# Fitting a minibinder to an Azospirillum antitoxin domain

How can a helical binder cover a greasy patch while accommodating the charges around it? This site, on the antitoxin Xre/MbcA/ParS-like toxin-binding domain-containing protein of Azospirillum, offers proline, phenylalanine, leucine and methionine side chains alongside an acidic loop and a pair of arginines.

Target sequence: MGDEMTPDEFLPPDARARFDRIRATAREVFGDDYKARYFLVRPHPQLESRRPMALLLTEGDEGVRRVQDILRSHRTAAKG

Starting minibinder, 83 residues: DNIDVDAMTAAEVADHFIRRLDGLIDLAKRRGLGQALIELVENARREVERLKRSDLSARQIYRKYAYVVRFAGEEVEERIRNQ

Modelled complex:
């Protein structure tokens, strides 16, 4: 369970930098680094069932903005 | 797709993942699916090949890499579907 590799461990440098930035935001939103990483590697309905990490690989800054918008919506819902 | 790890040696599991990753690398290059994805898959392939020379069991290799191999396959398929 805890010894599996996740795709973030194989990211090239540019994508890794984007991932790390968004992971920090996700960690703040979810309060848990495990939950933050899991959010980033799982399909998300607001991303047409794409994984947030996949957008960070292929869409660059636009991918970052889309994922941040989703994280922002989670922060609002958690407050409610 | 699914393999029976309990019926395989460590080398057989590693070779299965390497063949899968090689196919994904070739397909991603031919279809222009993006350098970051190609490099991710290449990094994973390199690590699985290194593990062939380790003393890890078939189950340990499977546990470490099954998810990233599935992630790579699903992302390649998704990008092709959206071309």
């Amino acid at each position: 369970m805890g010894d599996e590799m996740t795709p973030d461990e194989f990211l090239p440098p540019d994508a890794r930098a984007r991932f790390d930035r968004i992971r920090a935001t996700a960690r703040e939103v979810f309060g848990d680094d495990y939950k933050a990483r899991y959010f980033l590697v799982r399909p998300h309905p607001q991303l047409e069932s794409r994984r947030p990490m996949a957008l960070l690989l292929t869409e660059g800054d636009e991918g970052v903005r889309r994922v941040q918008d989703i994280l922002r919506s989670h922060r609002t819902a958690a407050k409610g | 797709d699914n393999i029976d790890v309990d019926a395989m040696t460590a080398a057989e599991v590693a070779d299965h993942f390497i063949r899968r990753l090689d196919g994904l690398i070739d397909l991603a290059k031919r279809r222009g699916l993006g350098q970051a994805l190609i490099e991710l898959v290449e990094n994973a392939r390199r690590e699985v090949e290194r593990l062939k020379r380790s003393d890890l069991s078939a189950r340990q290799i499977y546990r470490k890499y099954a998810y990233v191999v599935r992630f790579a396959g699903e992302e390649v398929e998704e990008r092709i579907r959206n071309q």

All structures and outcomes here come from computational prediction, not from measurement.

Initially, the binder's helix 2 lies against target Pro7, Phe10, Leu11, Pro12 and Leu57. Helix 3 shares target Pro7 and Phe10 and also reaches target Met5, Arg50 and Arg51. Each mutant is built on, and compared with, the baseline, meaning the best design so far. Residues are the binder's unless assigned to the target.

## R20K and R45K

Q: Is the predicted effect of R20K with R45K on affinity positive, negative, or null?

A: Null. Arg20 in helix 1 and Arg45 in helix 2 make no lasting contact with the target, and neither do the lysines, which preserve their charge. The baseline stays.

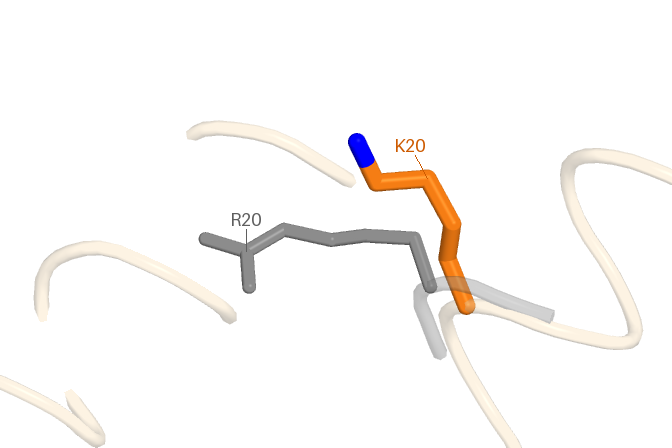
R20K, with no target residue near enough to draw; close-ups show old side chains in gray, new ones in orange and target residues in blue. Each close-up shows one of several predicted models, with close polar atoms joined by dashes; the text goes by what most predictions agree on, which may be fewer bonds.

## A44L

Q: What is the expected affinity change for the A44L mutant?

A: A decrease. Ala44 in helix 2 rests against target Phe10, and with leucine the binder cannot be reliably placed. There is probably too little room for a larger side chain.

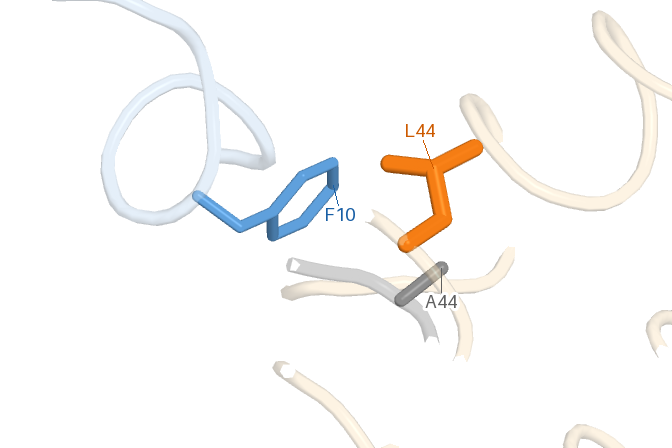
A44L beside target Phe10.

## N43M and R63H

Q: How does the N43M, R63H mutant compare with the baseline?

A: It probably underperforms, and its binding geometry is uncertain. Asn43 in helix 2 touches target Phe10 and hydrogen-bonds to its backbone, while Arg63 in helix 3 only grazes target Glu4. Methionine cannot supply that bond, but either substitution could be responsible.

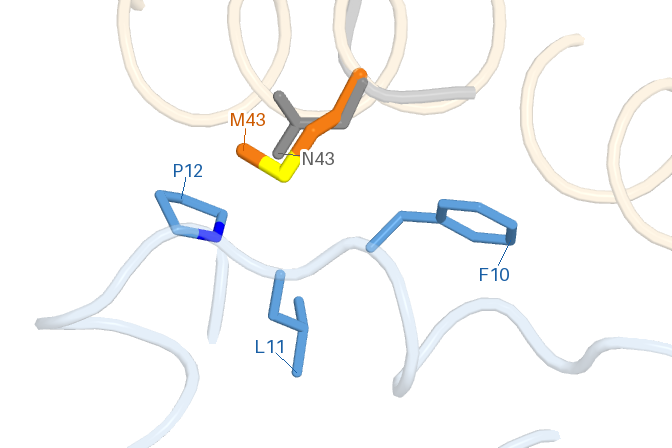
N43M laid onto the baseline pose, with target Phe10, Leu11 and Pro12.

## K64M and F71V

Q: Is the modelled effect of K64M with F71V on affinity positive, negative, or null?

A: Negative, with no convincing complex. In helix 3, Lys64 makes a backbone-to-backbone hydrogen bond with target Met5, and Phe71 covers target Pro7, Arg51 and Met53. Valine may be too short to span them, though its effect is not isolated.

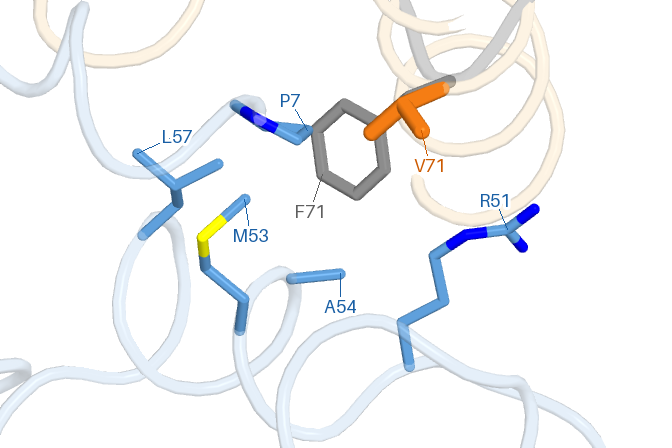
F71V laid onto the baseline pose, near target Pro7, Arg51 and Met53.

## A44R and Y67A

Q: What affinity change is expected from A44R with Y67A?

A: A decrease, and no dependable placement emerges. Arginine may crowd target Phe10 where Ala44 fits, while Y67A removes a helix 3 ring that lies against target Pro7 and Val41. Either could hurt.

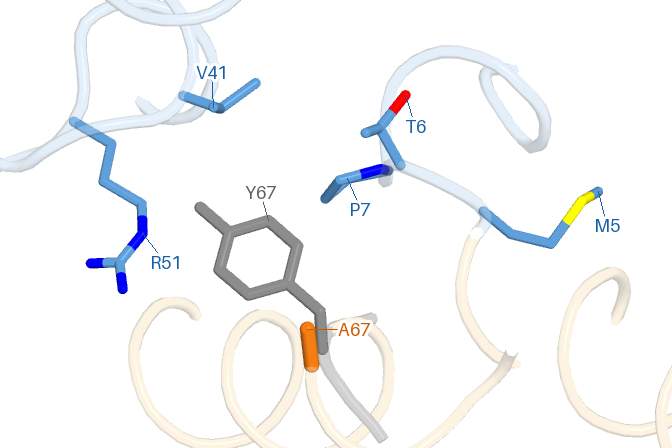
Y67A laid onto the baseline pose, near target Pro7 and Val41.

## L40F and F71Y

Q: How does the L40F, F71Y mutant fare against the baseline?

A: It probably outperforms it by a wide margin. Phe40 in helix 2 meets the same target residues as leucine: Pro7, Phe10, Leu11 and Leu57. Its broader ring may fill this nonpolar patch more fully. Tyr71 retains the contacts with target Pro7, Arg51 and Met53.

Nearby, Val68 gains packing against target Met5 and Thr6, and Lys64 hydrogen-bonds to the backbone of target Asp3. Both substitutions enter the baseline.

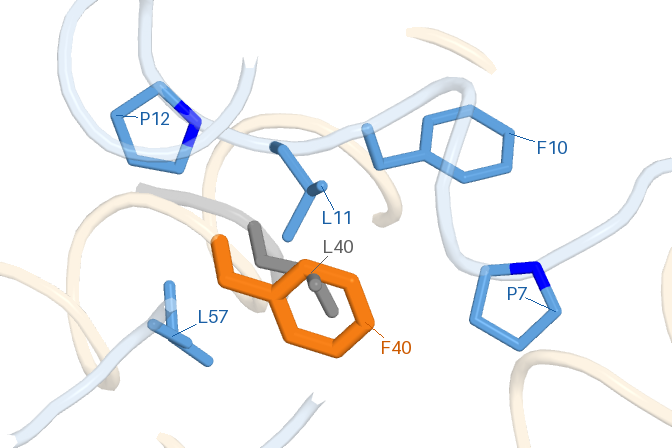
L40F among target Pro7, Phe10, Leu11, Pro12 and Leu57.

## L37E and Y67T

Q: Is the computed effect of L37E with Y67T on affinity positive, negative, or null?

A: Negative. Leu37 in helix 2 skims target Leu57 and Thr58; glutamate settles against that threonine, which Arg79 no longer touches. Thr67 trades tyrosine's packing on target Glu4 and Pro7 for a hydrogen bond to that glutamate. The bond may not repay the lost ring, or the new charge may be poorly placed.

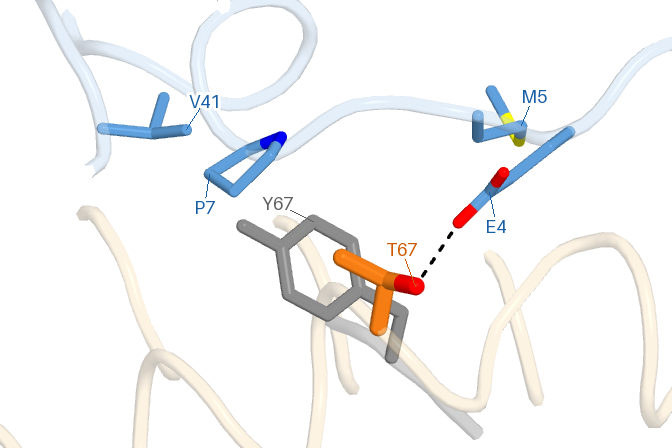
Y67T with target Glu4, Met5, Pro7 and Val41.

## Y65M

Q: What is the expected affinity change for the Y65M mutant?

A: An increase. Tyr65 in helix 3 touches target Met5 and Phe10, whereas methionine keeps only the latter. Glu47 now reaches target Met5, and Lys64 loses its bond to target Asp3. These contacts do not clearly explain the gain, though a flexible side chain may fit more easily. Y65M is carried forward.

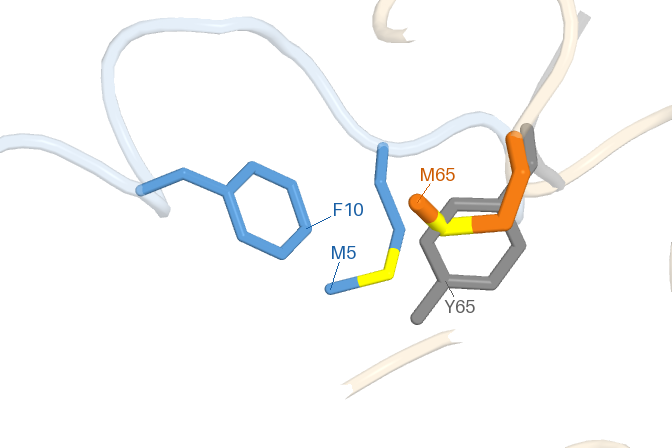
Y65M beside target Met5 and Phe10.

## A36G and Y71R

Q: How does the A36G, Y71R mutant compare with the baseline?

A: It probably underperforms badly, with no trustworthy bound arrangement. Glycine removes the methyl group touching target Leu57 and may loosen helix 2. Arginine replaces the ring over target Pro7, Arg51 and Met53, perhaps bringing like charges together.

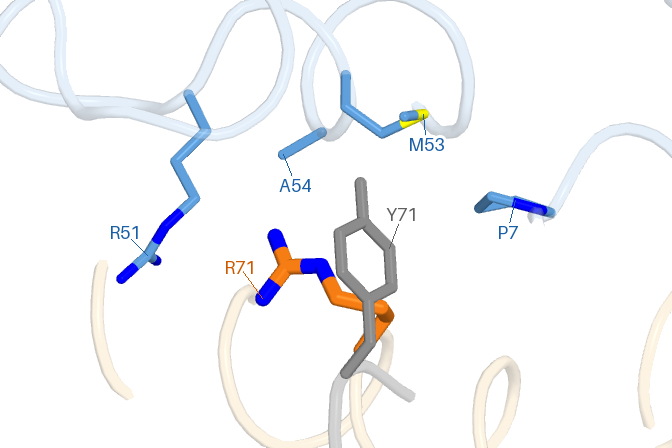
Y71R with target Pro7, Arg51, Met53 and Ala54.

## L37W

Q: Is the predicted effect of L37W on affinity positive, negative, or null?

A: Strongly negative. Leucine hardly reaches the target, while tryptophan presses against target Ala54, Leu57 and Thr58. The added contact does not explain the loss. Since the Glu37 mutant also falls behind, leucine may simply suit this edge better than bulk or charge.

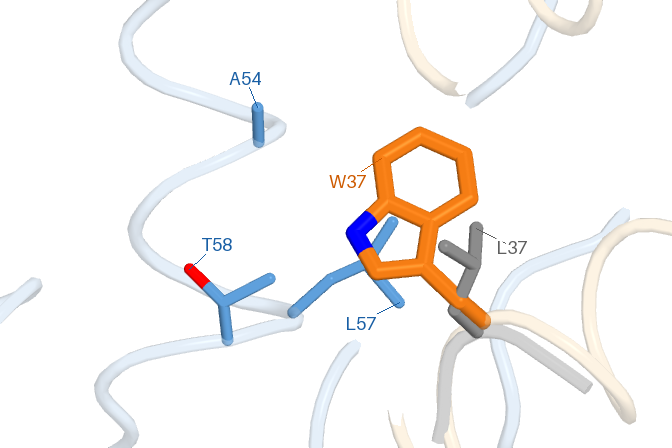
L37W beside target Ala54, Leu57 and Thr58.

## Y71F

Q: What affinity change is expected from Y71F?

A: None to speak of. Phenylalanine keeps target Pro7, Arg51 and Met53 and adds target Ala54. Tyr67 gains hydrogen bonds to target Val41 and Arg51, and Glu78 meets target Arg50, without net benefit. The hydroxyl at 71 seems dispensable, suggesting that L40F drives the earlier paired gain. The baseline retains Tyr71.

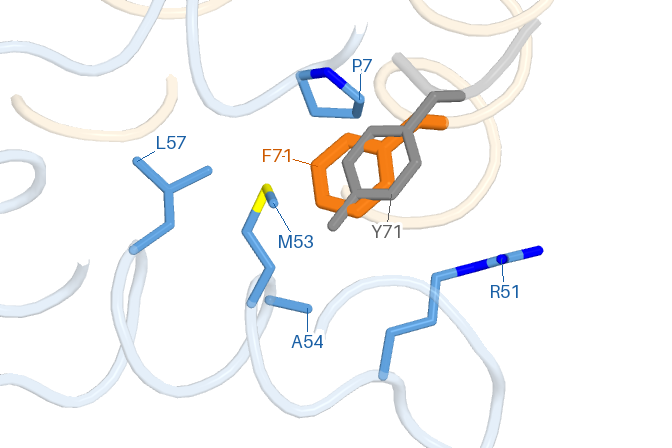
Y71F near target Pro7, Arg51, Met53 and Ala54.

## Y71F and E75L

Q: How does the Y71F, E75L mutant fare against the baseline?

A: It probably outperforms it. Glu75 in helix 3 only brushes target Arg51 and Ala54, whereas leucine sits against that alanine, a natural nonpolar partner. Phe71 adds target Val41, Lys64 touches target Asp3, and Glu78 gains contact with target Arg50 and a hydrogen bond to the backbone of target Arg51.

Because Y71F alone is neutral, E75L likely supplies the benefit. Both join the baseline.

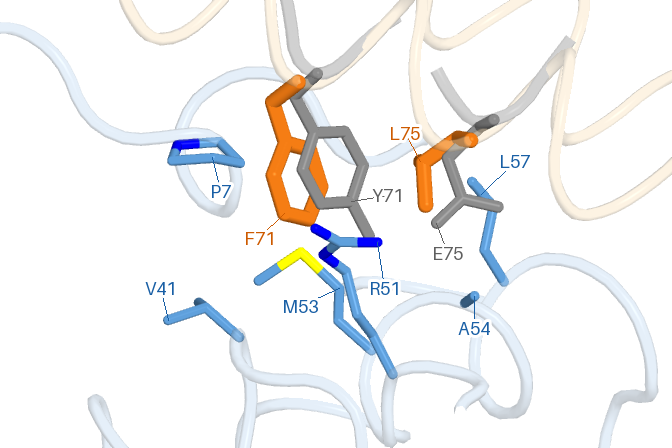
Y71F and E75L near target Pro7, Val41, Arg51, Met53 and Ala54.

## K64D and V68Y

Q: Is the modelled effect of K64D with V68Y on affinity positive, negative, or null?

A: Strongly negative. Asp64 loses both the contact with target Asp3 and the backbone bond to target Met5. In helix 3, Tyr68 keeps valine's contacts with target Pro7 and Phe10 but loses target Met5 and Thr6. Glu47 and Tyr67 also lose packing. Charge repulsion, extra bulk or both may displace the acidic loop.

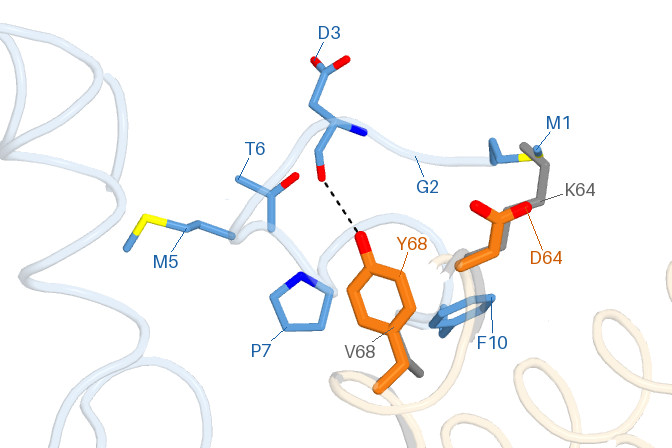
V68Y and K64D near target Asp3, Met5, Thr6, Pro7 and Phe10.

## K64R and F71P

Q: What is the expected affinity change for the K64R, F71P mutant?

A: A large decrease. Arg64 preserves lysine's contacts, but Pro71 keeps only target Pro7, abandoning target Val41, Arg51 and Met53. Tyr67 also parts from target Pro7, and Asn82 from target Arg50. Proline, being small and disruptive to helices, is the likelier cause.

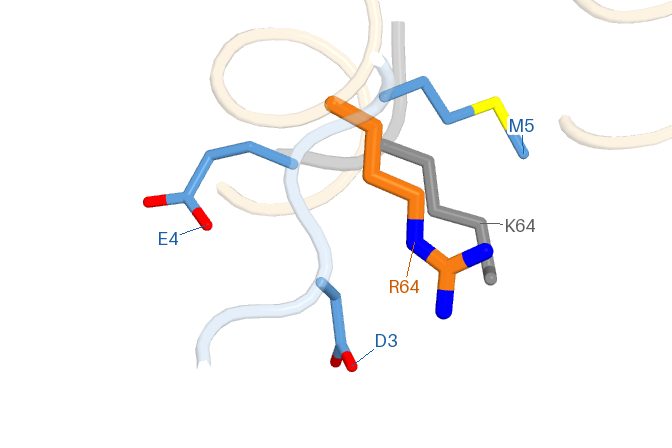
K64R beside target Asp3, Glu4 and Met5.

## K64N and E78W

Q: How does the K64N, E78W mutant compare with the baseline?

A: It probably falls far short. Asn64 keeps the backbone bond but shifts its packing from target Asp3 to target Met5. Trp78 in helix 3 still touches target Arg50 but forfeits glutamate's salt bridge and hydrogen bond with target Arg51. Tyr67 gains a bond to that arginine, while Phe71 and Asn82 lose some packing. The missing charge pair is a plausible cause, though it is not tested alone.

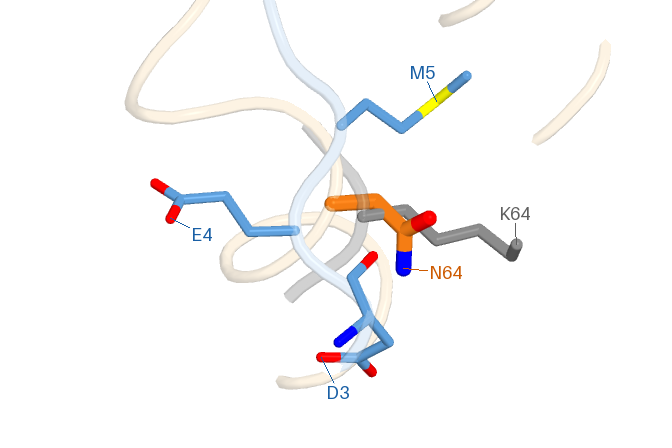
K64N beside target Asp3, Glu4 and Met5.

## N43D

Q: Is the computed effect of N43D on affinity positive, negative, or null?

A: Null. Aspartate still touches target Phe10 but loses asparagine's hydrogen bond to its backbone. That bond therefore seems dispensable, and its loss is a weak explanation for the earlier N43M, R63H result. Asn43 stays.

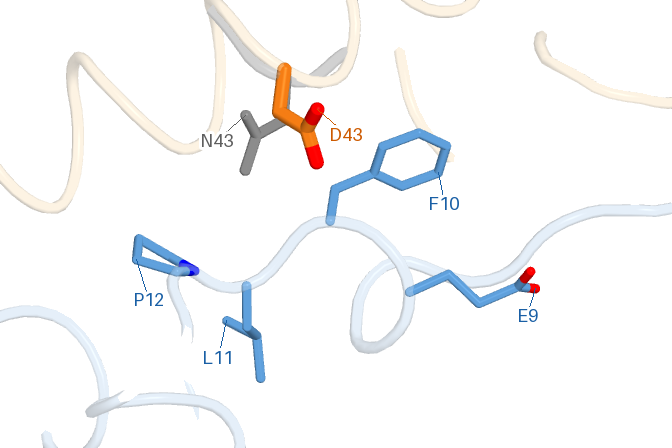
N43D with target Glu9, Phe10, Leu11 and Pro12.

## What this target wants

The best design carries L40F, Y65M and E75L, with position 71 back at phenylalanine. It is predicted to bind far better than the start.

Final sequence: DNIDVDAMTAAEVADHFIRRLDGLIDLAKRRGLGQALIEFVENARREVERLKRSDLSARQIYRKMAYVVRFAGELVEERIRNQ

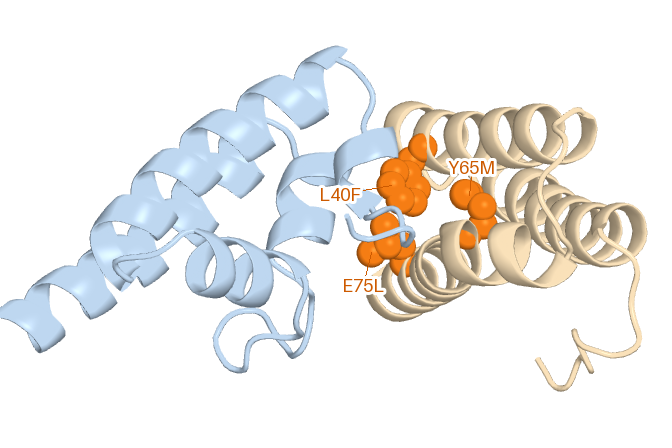
The final complex, with the target pale blue, the binder pale orange and side chains that differ from the start as orange spheres.

The predictions favor a nonpolar center built on two rings: Phe40 against target Pro7, Phe10, Leu11 and Leu57, and phenylalanine or tyrosine at 71 against target Pro7, Arg51 and Met53. Around these, they favor a small Ala44, a flexible Met65 beside target Phe10, and Leu75 on target Ala54. Position 43 accepts asparagine or aspartate.

Paired substitutions suggest, less firmly, keeping Lys64 at the target's acidic loop, aromatic Tyr67 and compact Val68 over target Pro7, and acidic Glu78 opposite target Arg51. The predictions disfavor added bulk at 37 or 44, and every mutant lacking an aromatic ring at 71 falls behind, although each also carries a second substitution.